Q: The target is an HTH marR-type domain-containing protein from Rhizobiaceae.

Target sequence: MPSGVRVKPAVSIPEASLEEALDPGVFKGLAGVRLAMRRFLASSEIELSRAGITSQQYQALLVIKAAPANRIRMRGLAEEMLMQHNGAVQLVDRLETAGLVDRAPSPVDKRSVLVGLTALGEAVLDALARRHLVAMLANEPLLAESLTRLRELAQTR

Starting minibinder: DRRRRDERRAAEAARRIIRLLRQLRRELAESSGDPAFRNELEELMEELLRDMFPGYRAFRRRA

Co-folded model of the target and the binder:
Amino acid sequence: MPSGVRVKPAVSIPEASLEEALDPGVFKGLAGVRLAMRRFLASSEIELSRAGITSQQYQALLVIKAAPANRIRMRGLAEEMLMQHNGAVQLVDRLETAGLVDRAPSPVDKRSVLVGLTALGEAVLDALARRHLVAMLANEPLLAESLTRLRELAQTR
Amino acid sequence: DRRRRDERRAAEAARRIIRLLRQLRRELAESSGDPAFRNELEELMEELLRDMFPGYRAFRRRA
């Protein structure tokens, strides 16, 4: 067969390796986790809107609560929130104005200031966190099935 | 009541998911498989913990 011109694919992937590179179960597992996450975040938006709390404010309250001794330096909050320092300062100012957080001297370095939750901030966070946990319950079956599928694939690879 | 029952079920569900994540992370660390697949799953697990389970430590203390 005379073929002086043969167009080769720009990307050459052996046919045998295509099946191993893209297991359909991987995509189904990833899609399931992503869908469960999207459904949960939609529920979260509803709960936060009802409470008059932004998603950033809720996340900051959680980060403060989860920090060692339930207090965090401003720099640490900015790092956990993936924001610039001045953004974290503005966020804490708003939370403090709302009565949800306070600033207190560090017990190990009195020149250092730690951000902590007020009693009101604790109560608001607890109520919102409980509602979010219940919202997660609705998504748990899809999430568990999807994670189990990914675990099975990780074991065979 | 129904609210307390749902909260207990949700706590159990959250613990089950956290166990699955720990198991997956352990299995990935032992795997000799594709590093790109391993990295994608690690990023997914980190996102999931950040977005859906940021307060699980607080609820663990109360459970």

A: Every structure and effect here comes from a prediction model, and no binding was measured.

Q: What does the first step, Ser32Gln/Glu47Phe, do to the binder?

A: Predicted affinity falls sharply. Glu47, in helix 2, forms a salt bridge with the target's Arg34, and phenylalanine trades it for contact with target Met37 and Leu41. That may be a poor exchange, though loop residue Ser31 also loses its hydrogen bond to the backbone of target Arg157.

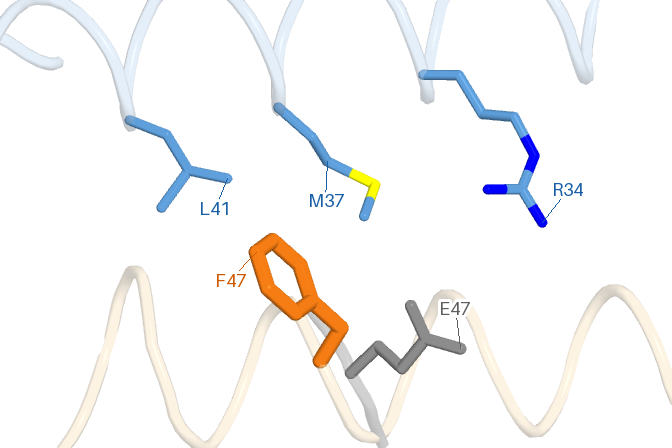
Glu47Phe beside target Arg34, Met37 and Leu41, with old side chains gray, new ones orange and target residues blue. These views use one predicted model apiece and draw its polar contacts as dashes; a bond that most other predictions lack is treated as absent in the text.

Q: And Glu7Gln/Gln23Asp/Ala58Val?

A: Predicted affinity holds about level. In helix 1, position 7 trades a salt bridge to target Arg130 for a hydrogen bond, while position 23 does the reverse at target Arg151, so the two may offset each other. Val58 makes no lasting contact.

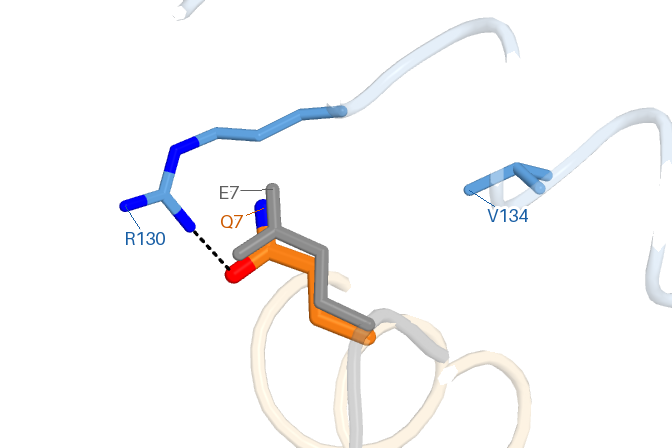
Glu7Gln with target Arg130 and Val134.

Q: What about Ala14Gly/Met52Leu/Arg61Ala?

A: This is computed to be very unfavorable, with no reliable bound structure. Met52, in helix 2, lies against target Met37, Phe40 and Leu143. Branched leucine may fit there poorly, or glycine may loosen helix 1.

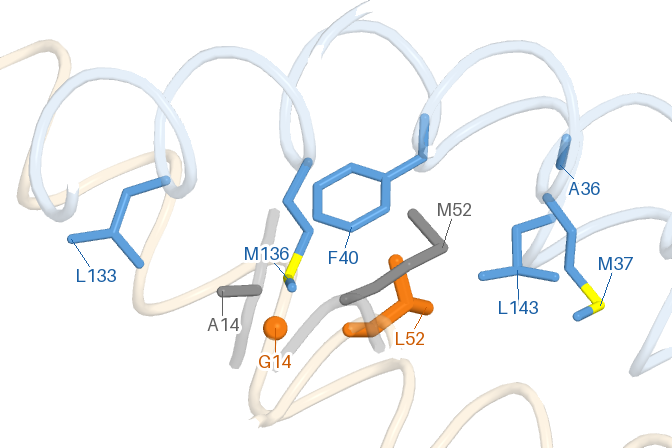
Met52Leu and Ala14Gly near target Met37, Phe40, Met136 and Leu143.

Q: How does Gly33Ala/Leu44Ala/Leu48Val fare?

A: It is expected to be a much weaker binder, and its placement is uncertain. In helix 2, Leu44 meets target Val33 and Arg34, and Leu48 meets target Leu143. Shortening both plausibly hollows out the interface.

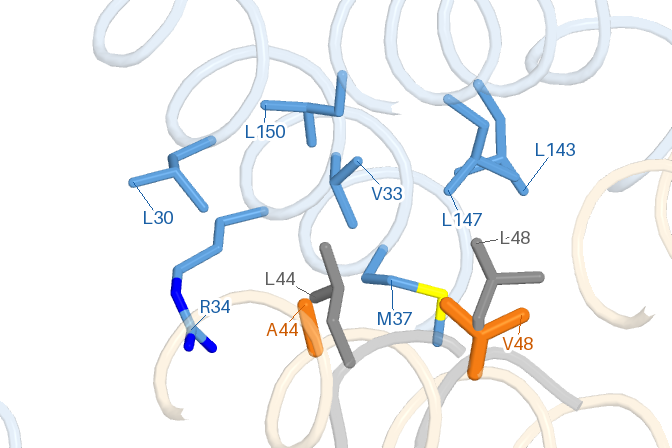
Leu48Val and Leu44Ala near target Val33, Arg34 and Leu143.

Q: Suppose we take Ala14Gly/Leu20Lys/Arg50His?

A: Predicted affinity falls steeply, and no dependable complex emerges. Leu20, in helix 1, covers target Ala144 and Leu147, a nonpolar patch that probably suits a charge badly. Gly14 could also contribute.

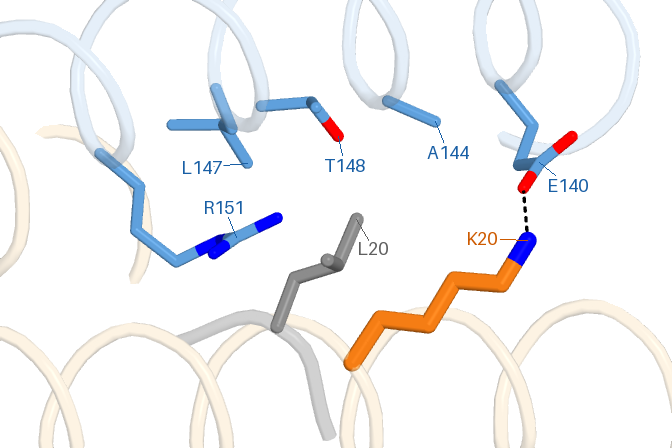
Leu20Lys near target Ala144 and Leu147.

Q: What follows from Leu21Thr/Arg50Tyr/Phe53Met?

A: A far weaker binder is expected. Polar Thr21 only grazes target Leu147, which leucine rested against, and Met53, just past helix 2, gives up phenylalanine's contact with target Met136. Tyr50 merely brushes target Leu82, probably too little to compensate.

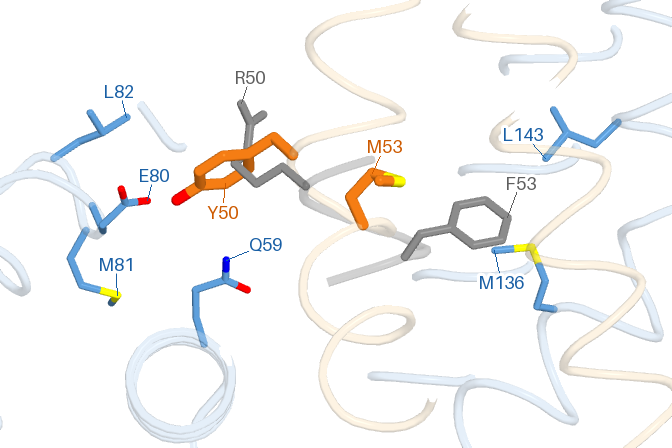
Phe53Met and Arg50Tyr near target Gln59, Leu82 and Met136.

Q: And Met52Phe/Ala58Tyr?

A: The pair is computed to be strongly unfavorable. Phe52 keeps target Phe40 and Leu143 but exchanges Met37 for Met136, while Tyr58, in the binder's tail, reaches target Ala66. A rigid ring may fit worse than flexible methionine, though neither change is isolated.

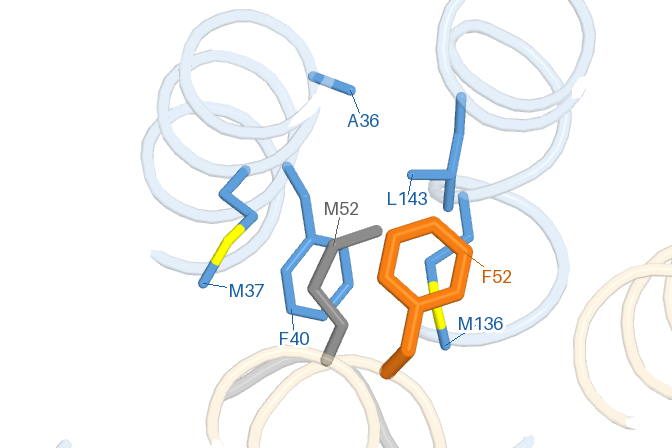
Met52Phe among target Met37, Phe40, Met136 and Leu143.

Q: What does Asp6Glu/Ser31Gly/Arg62Gln do?

A: It is computed to be roughly neutral. The longer Glu6 reaches target Val134, Gly31 drops the hydrogen bond to target Arg157, and position 62 stays clear of the interface. That bond appears dispensable here.

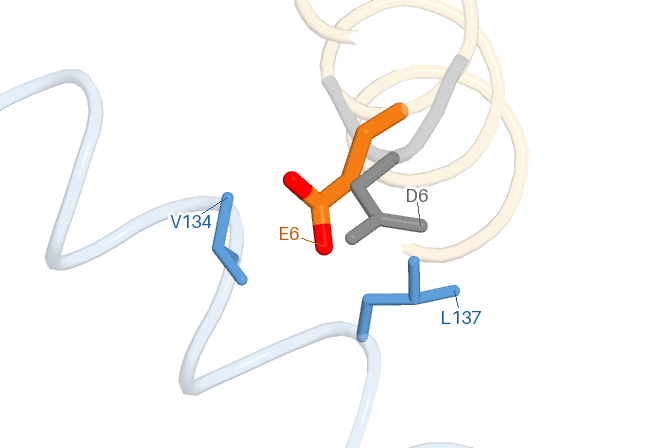
Asp6Glu beside target Val134 and Leu137.

Q: How about Arg16Lys/Gly33Trp/Leu48Tyr?

A: Predicted affinity falls a long way. Lys16 preserves the salt bridge to target Glu140, but the binder shifts. Trp33, between the helices, meets target Val26, Leu153, Ala154 and Arg157, while binder Phe37 loses Val26 and Arg157. Tyr48 touches target Met37 instead of Leu143. The added bulk may displace existing packing.

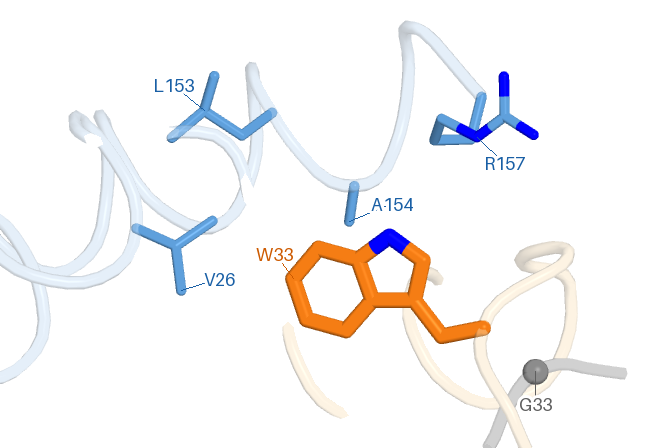
Gly33Trp with target Val26, Leu153, Ala154 and Arg157.

Q: And Met52Phe/Arg57Tyr?

A: This is expected to be a much weaker binder, without a trustworthy bound position. Arg57 had no lasting target contact to lose, so suspicion falls again on replacing Met52.

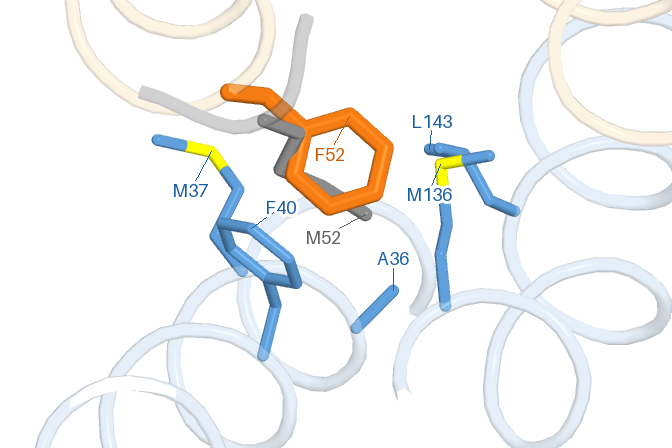
Met52Phe near target Met37, Phe40 and Leu143.

Q: What happens with Phe37Met/Phe53Lys?

A: Predicted affinity falls heavily, leaving the complex uncertain. Phe37, in helix 2, touches target Val26, Ala154 and Arg157, and Phe53 touches target Met136. Removing both rings probably loosens two separate anchors.

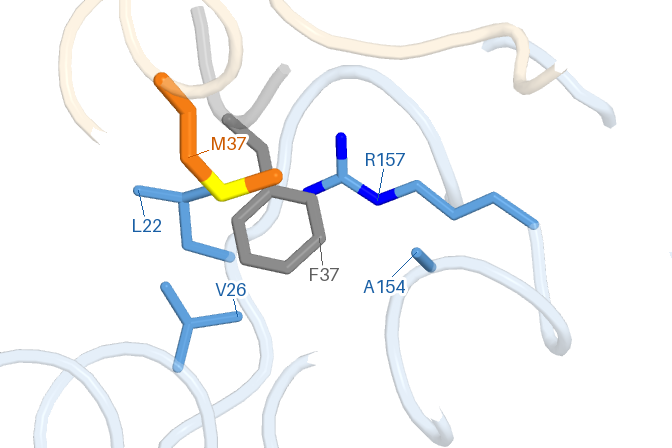
Phe37Met near target Val26, Ala154 and Arg157.

Q: What of Arg9Trp/Asp34Tyr/Leu48Glu?

A: It is computed to be highly unfavorable, and the binder cannot be reliably placed. Arg9 lay against target Leu137, and Asp34 only skimmed target Arg157. Putting glutamate where Leu48 met the target's nonpolar Leu143 is a plausible cause.

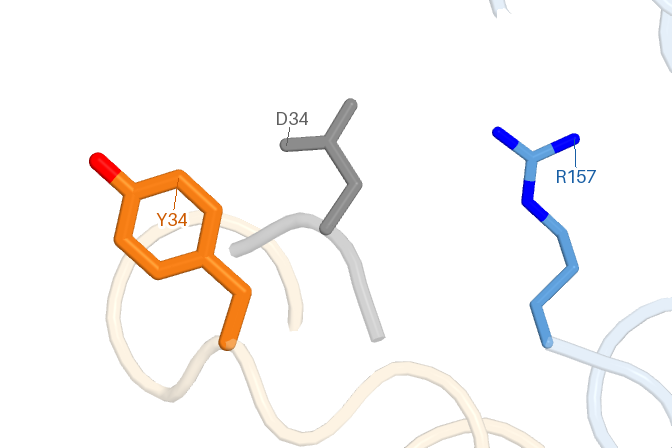
Asp34Tyr near target Arg157, with the variant overlaid on the earlier design's pose.

Q: And Ala10Gly/Ser32Arg/Leu41Ala?

A: Predicted affinity rises sharply, making this the running best. Gly10, in helix 1, only skims target Leu133 and Leu137, where alanine made fuller contact. Ala41, in helix 2, releases target Leu150, which binder Phe37 now reaches. Arg32, like serine, hardly meets target Arg157. Smaller side chains may let the helices settle better, but the contacts do not clearly explain the gain.

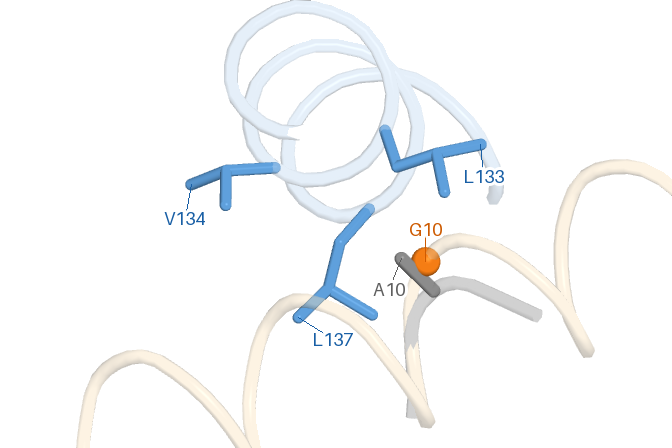
Ala10Gly beside target Leu133, Val134 and Leu137.

Q: With those changes kept, what does Leu21Val/Ala58Tyr do?

A: It is expected to be a stronger binder and becomes the running best. Val21 retains target Leu147. Tyr58 spreads across target Ala66, Ala67, Pro68, Ile72 and Glu80, where alanine had no lasting contact, and binder Arg50 gains a hydrogen bond to the Glu80 backbone. The wider footprint probably helps, although Tyr58 did not rescue the earlier design carrying Phe52.

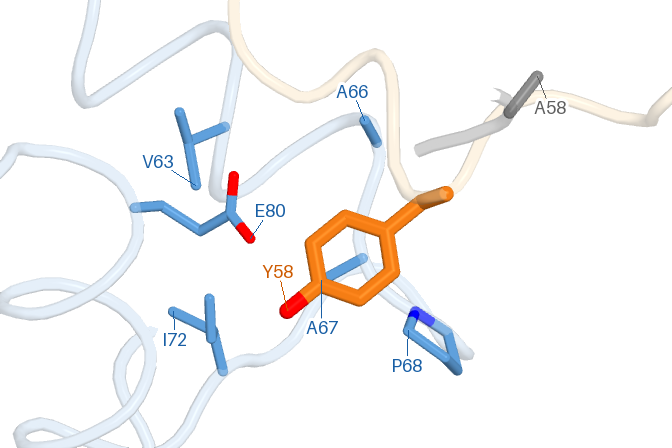
Ala58Tyr with target Ala66, Pro68, Ile72 and Glu80, the old binder overlaid on the new pose.

Q: From there, what about Ala11Leu/Glu47Trp/Met52Phe?

A: Predicted affinity falls markedly. Leu11 gains contact with target Leu133, while Trp47 and Phe52 keep their predecessors' partners. Elsewhere, the binder's Glu27, Phe37 and Asp51 lose contact with target Gln155, Val26 and Leu41, respectively, hinting that bulk disturbs the fit.

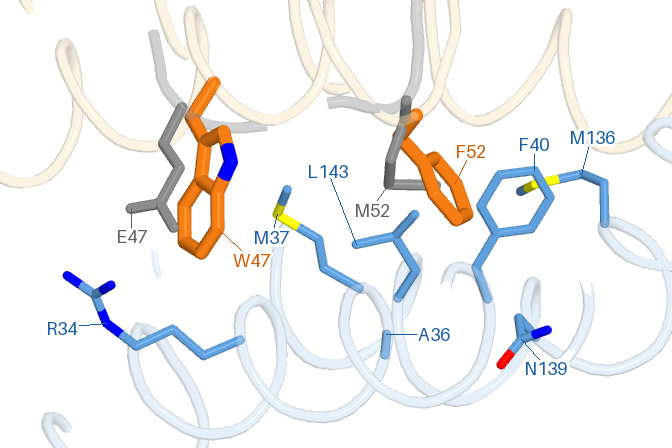
Met52Phe and Glu47Trp near target Met37, Phe40, Met136 and Leu143.

Q: And Arg3Leu/Arg62Gln?

A: Predicted affinity is essentially unchanged, so the running best stands. Leu3 removes a positive charge near target Arg131 but only grazes target Val134, and Gln62 stays out of contact. Both positions seem peripheral.

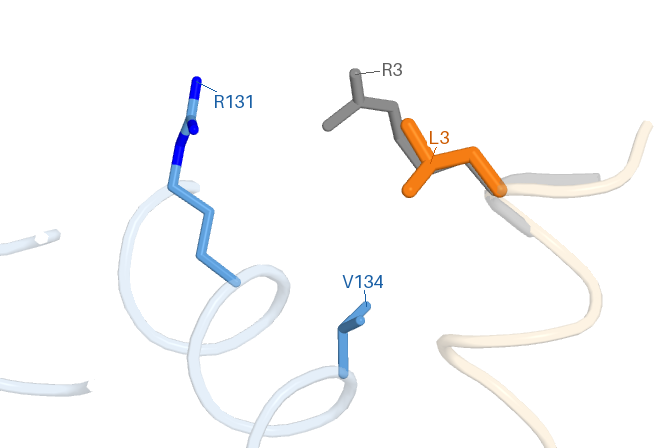
Arg3Leu near target Arg131 and Val134.

Q: How does Arg3Leu/Gly10Ser/Leu44Ala compare?

A: It is computed to be very unfavorable. Ser10 adds a hydrogen bond to the backbone of target Leu133, but Ala44 scarcely reaches target Leu30, Val33 and Arg34, which leucine covered. Since Leu3 was tolerated before, lost packing at 44 or crowding at 10 is the likelier cause.

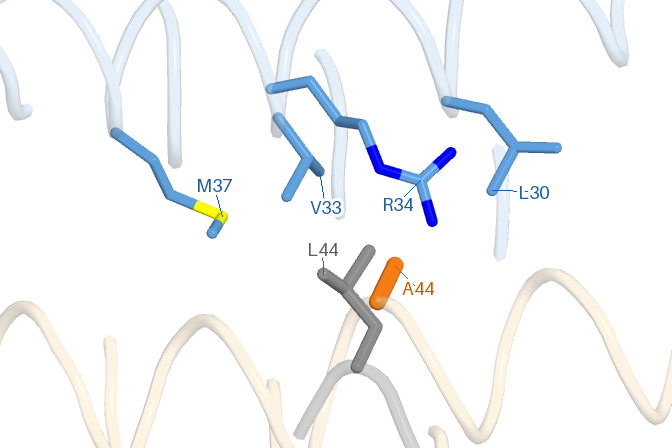
Leu44Ala near target Leu30, Val33 and Arg34.

Q: What does Gly10Met/Leu20Phe give?

A: A much weaker binder is expected. Met10 touches target Leu133, Val134 and Leu137, and Phe20 exchanges target Ala144 for Arg151. Binder Arg9 and Ala13 lose target Leu137 and Glu140, suggesting that the larger side chains lever helix 1 away.

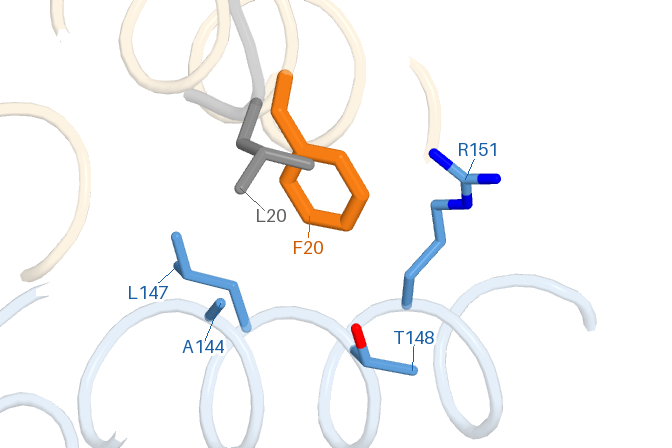
Leu20Phe near target Ala144, Leu147 and Arg151.

Q: Which design is best overall?

A: The one carrying Ala10Gly/Leu21Val/Ser32Arg/Leu41Ala/Ala58Tyr, whose predicted affinity is far above the starting design's.

Its sequence is: DRRRRDERRGAEAARRIIRLVRQLRRELAESRGDPAFRNEAEELMEELLRDMFPGYRYFRRRA

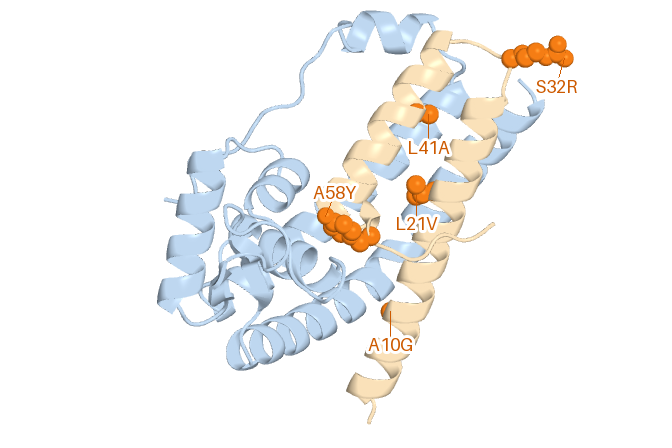
The whole final complex, target pale blue and binder pale orange, with side chains that differ from the start as orange spheres.

Q: What does this target want from a binder?

A: The predictions favor a closely fitted nonpolar core. In helix 1, the binder's Ile17, Leu20, Val21 and Leu24 cover the target's surface from Leu143 to Leu150. Binder Phe37 meets target Val26 and Leu150, Leu44 meets Leu30 and Val33, and Leu48 and flexible Met52 meet Met37. Beyond helix 2, aromatic Phe53 covers target Met136, and Tyr58 the patch around Pro68. Around this core, binder Glu7, Arg16, Glu27 and Arg57 pair with the opposite charges of target Arg130, Glu140, Arg151 and Glu80.

Small residues are favored at binder positions 10 and 41, while 3 and 62 appear tolerant. The predictions argue against charges at 20, 48 or 53, shortening Leu44, replacing Met52, and large rings at 20, 33 or 47. Because changes always came in groups, these single-position preferences remain inferences.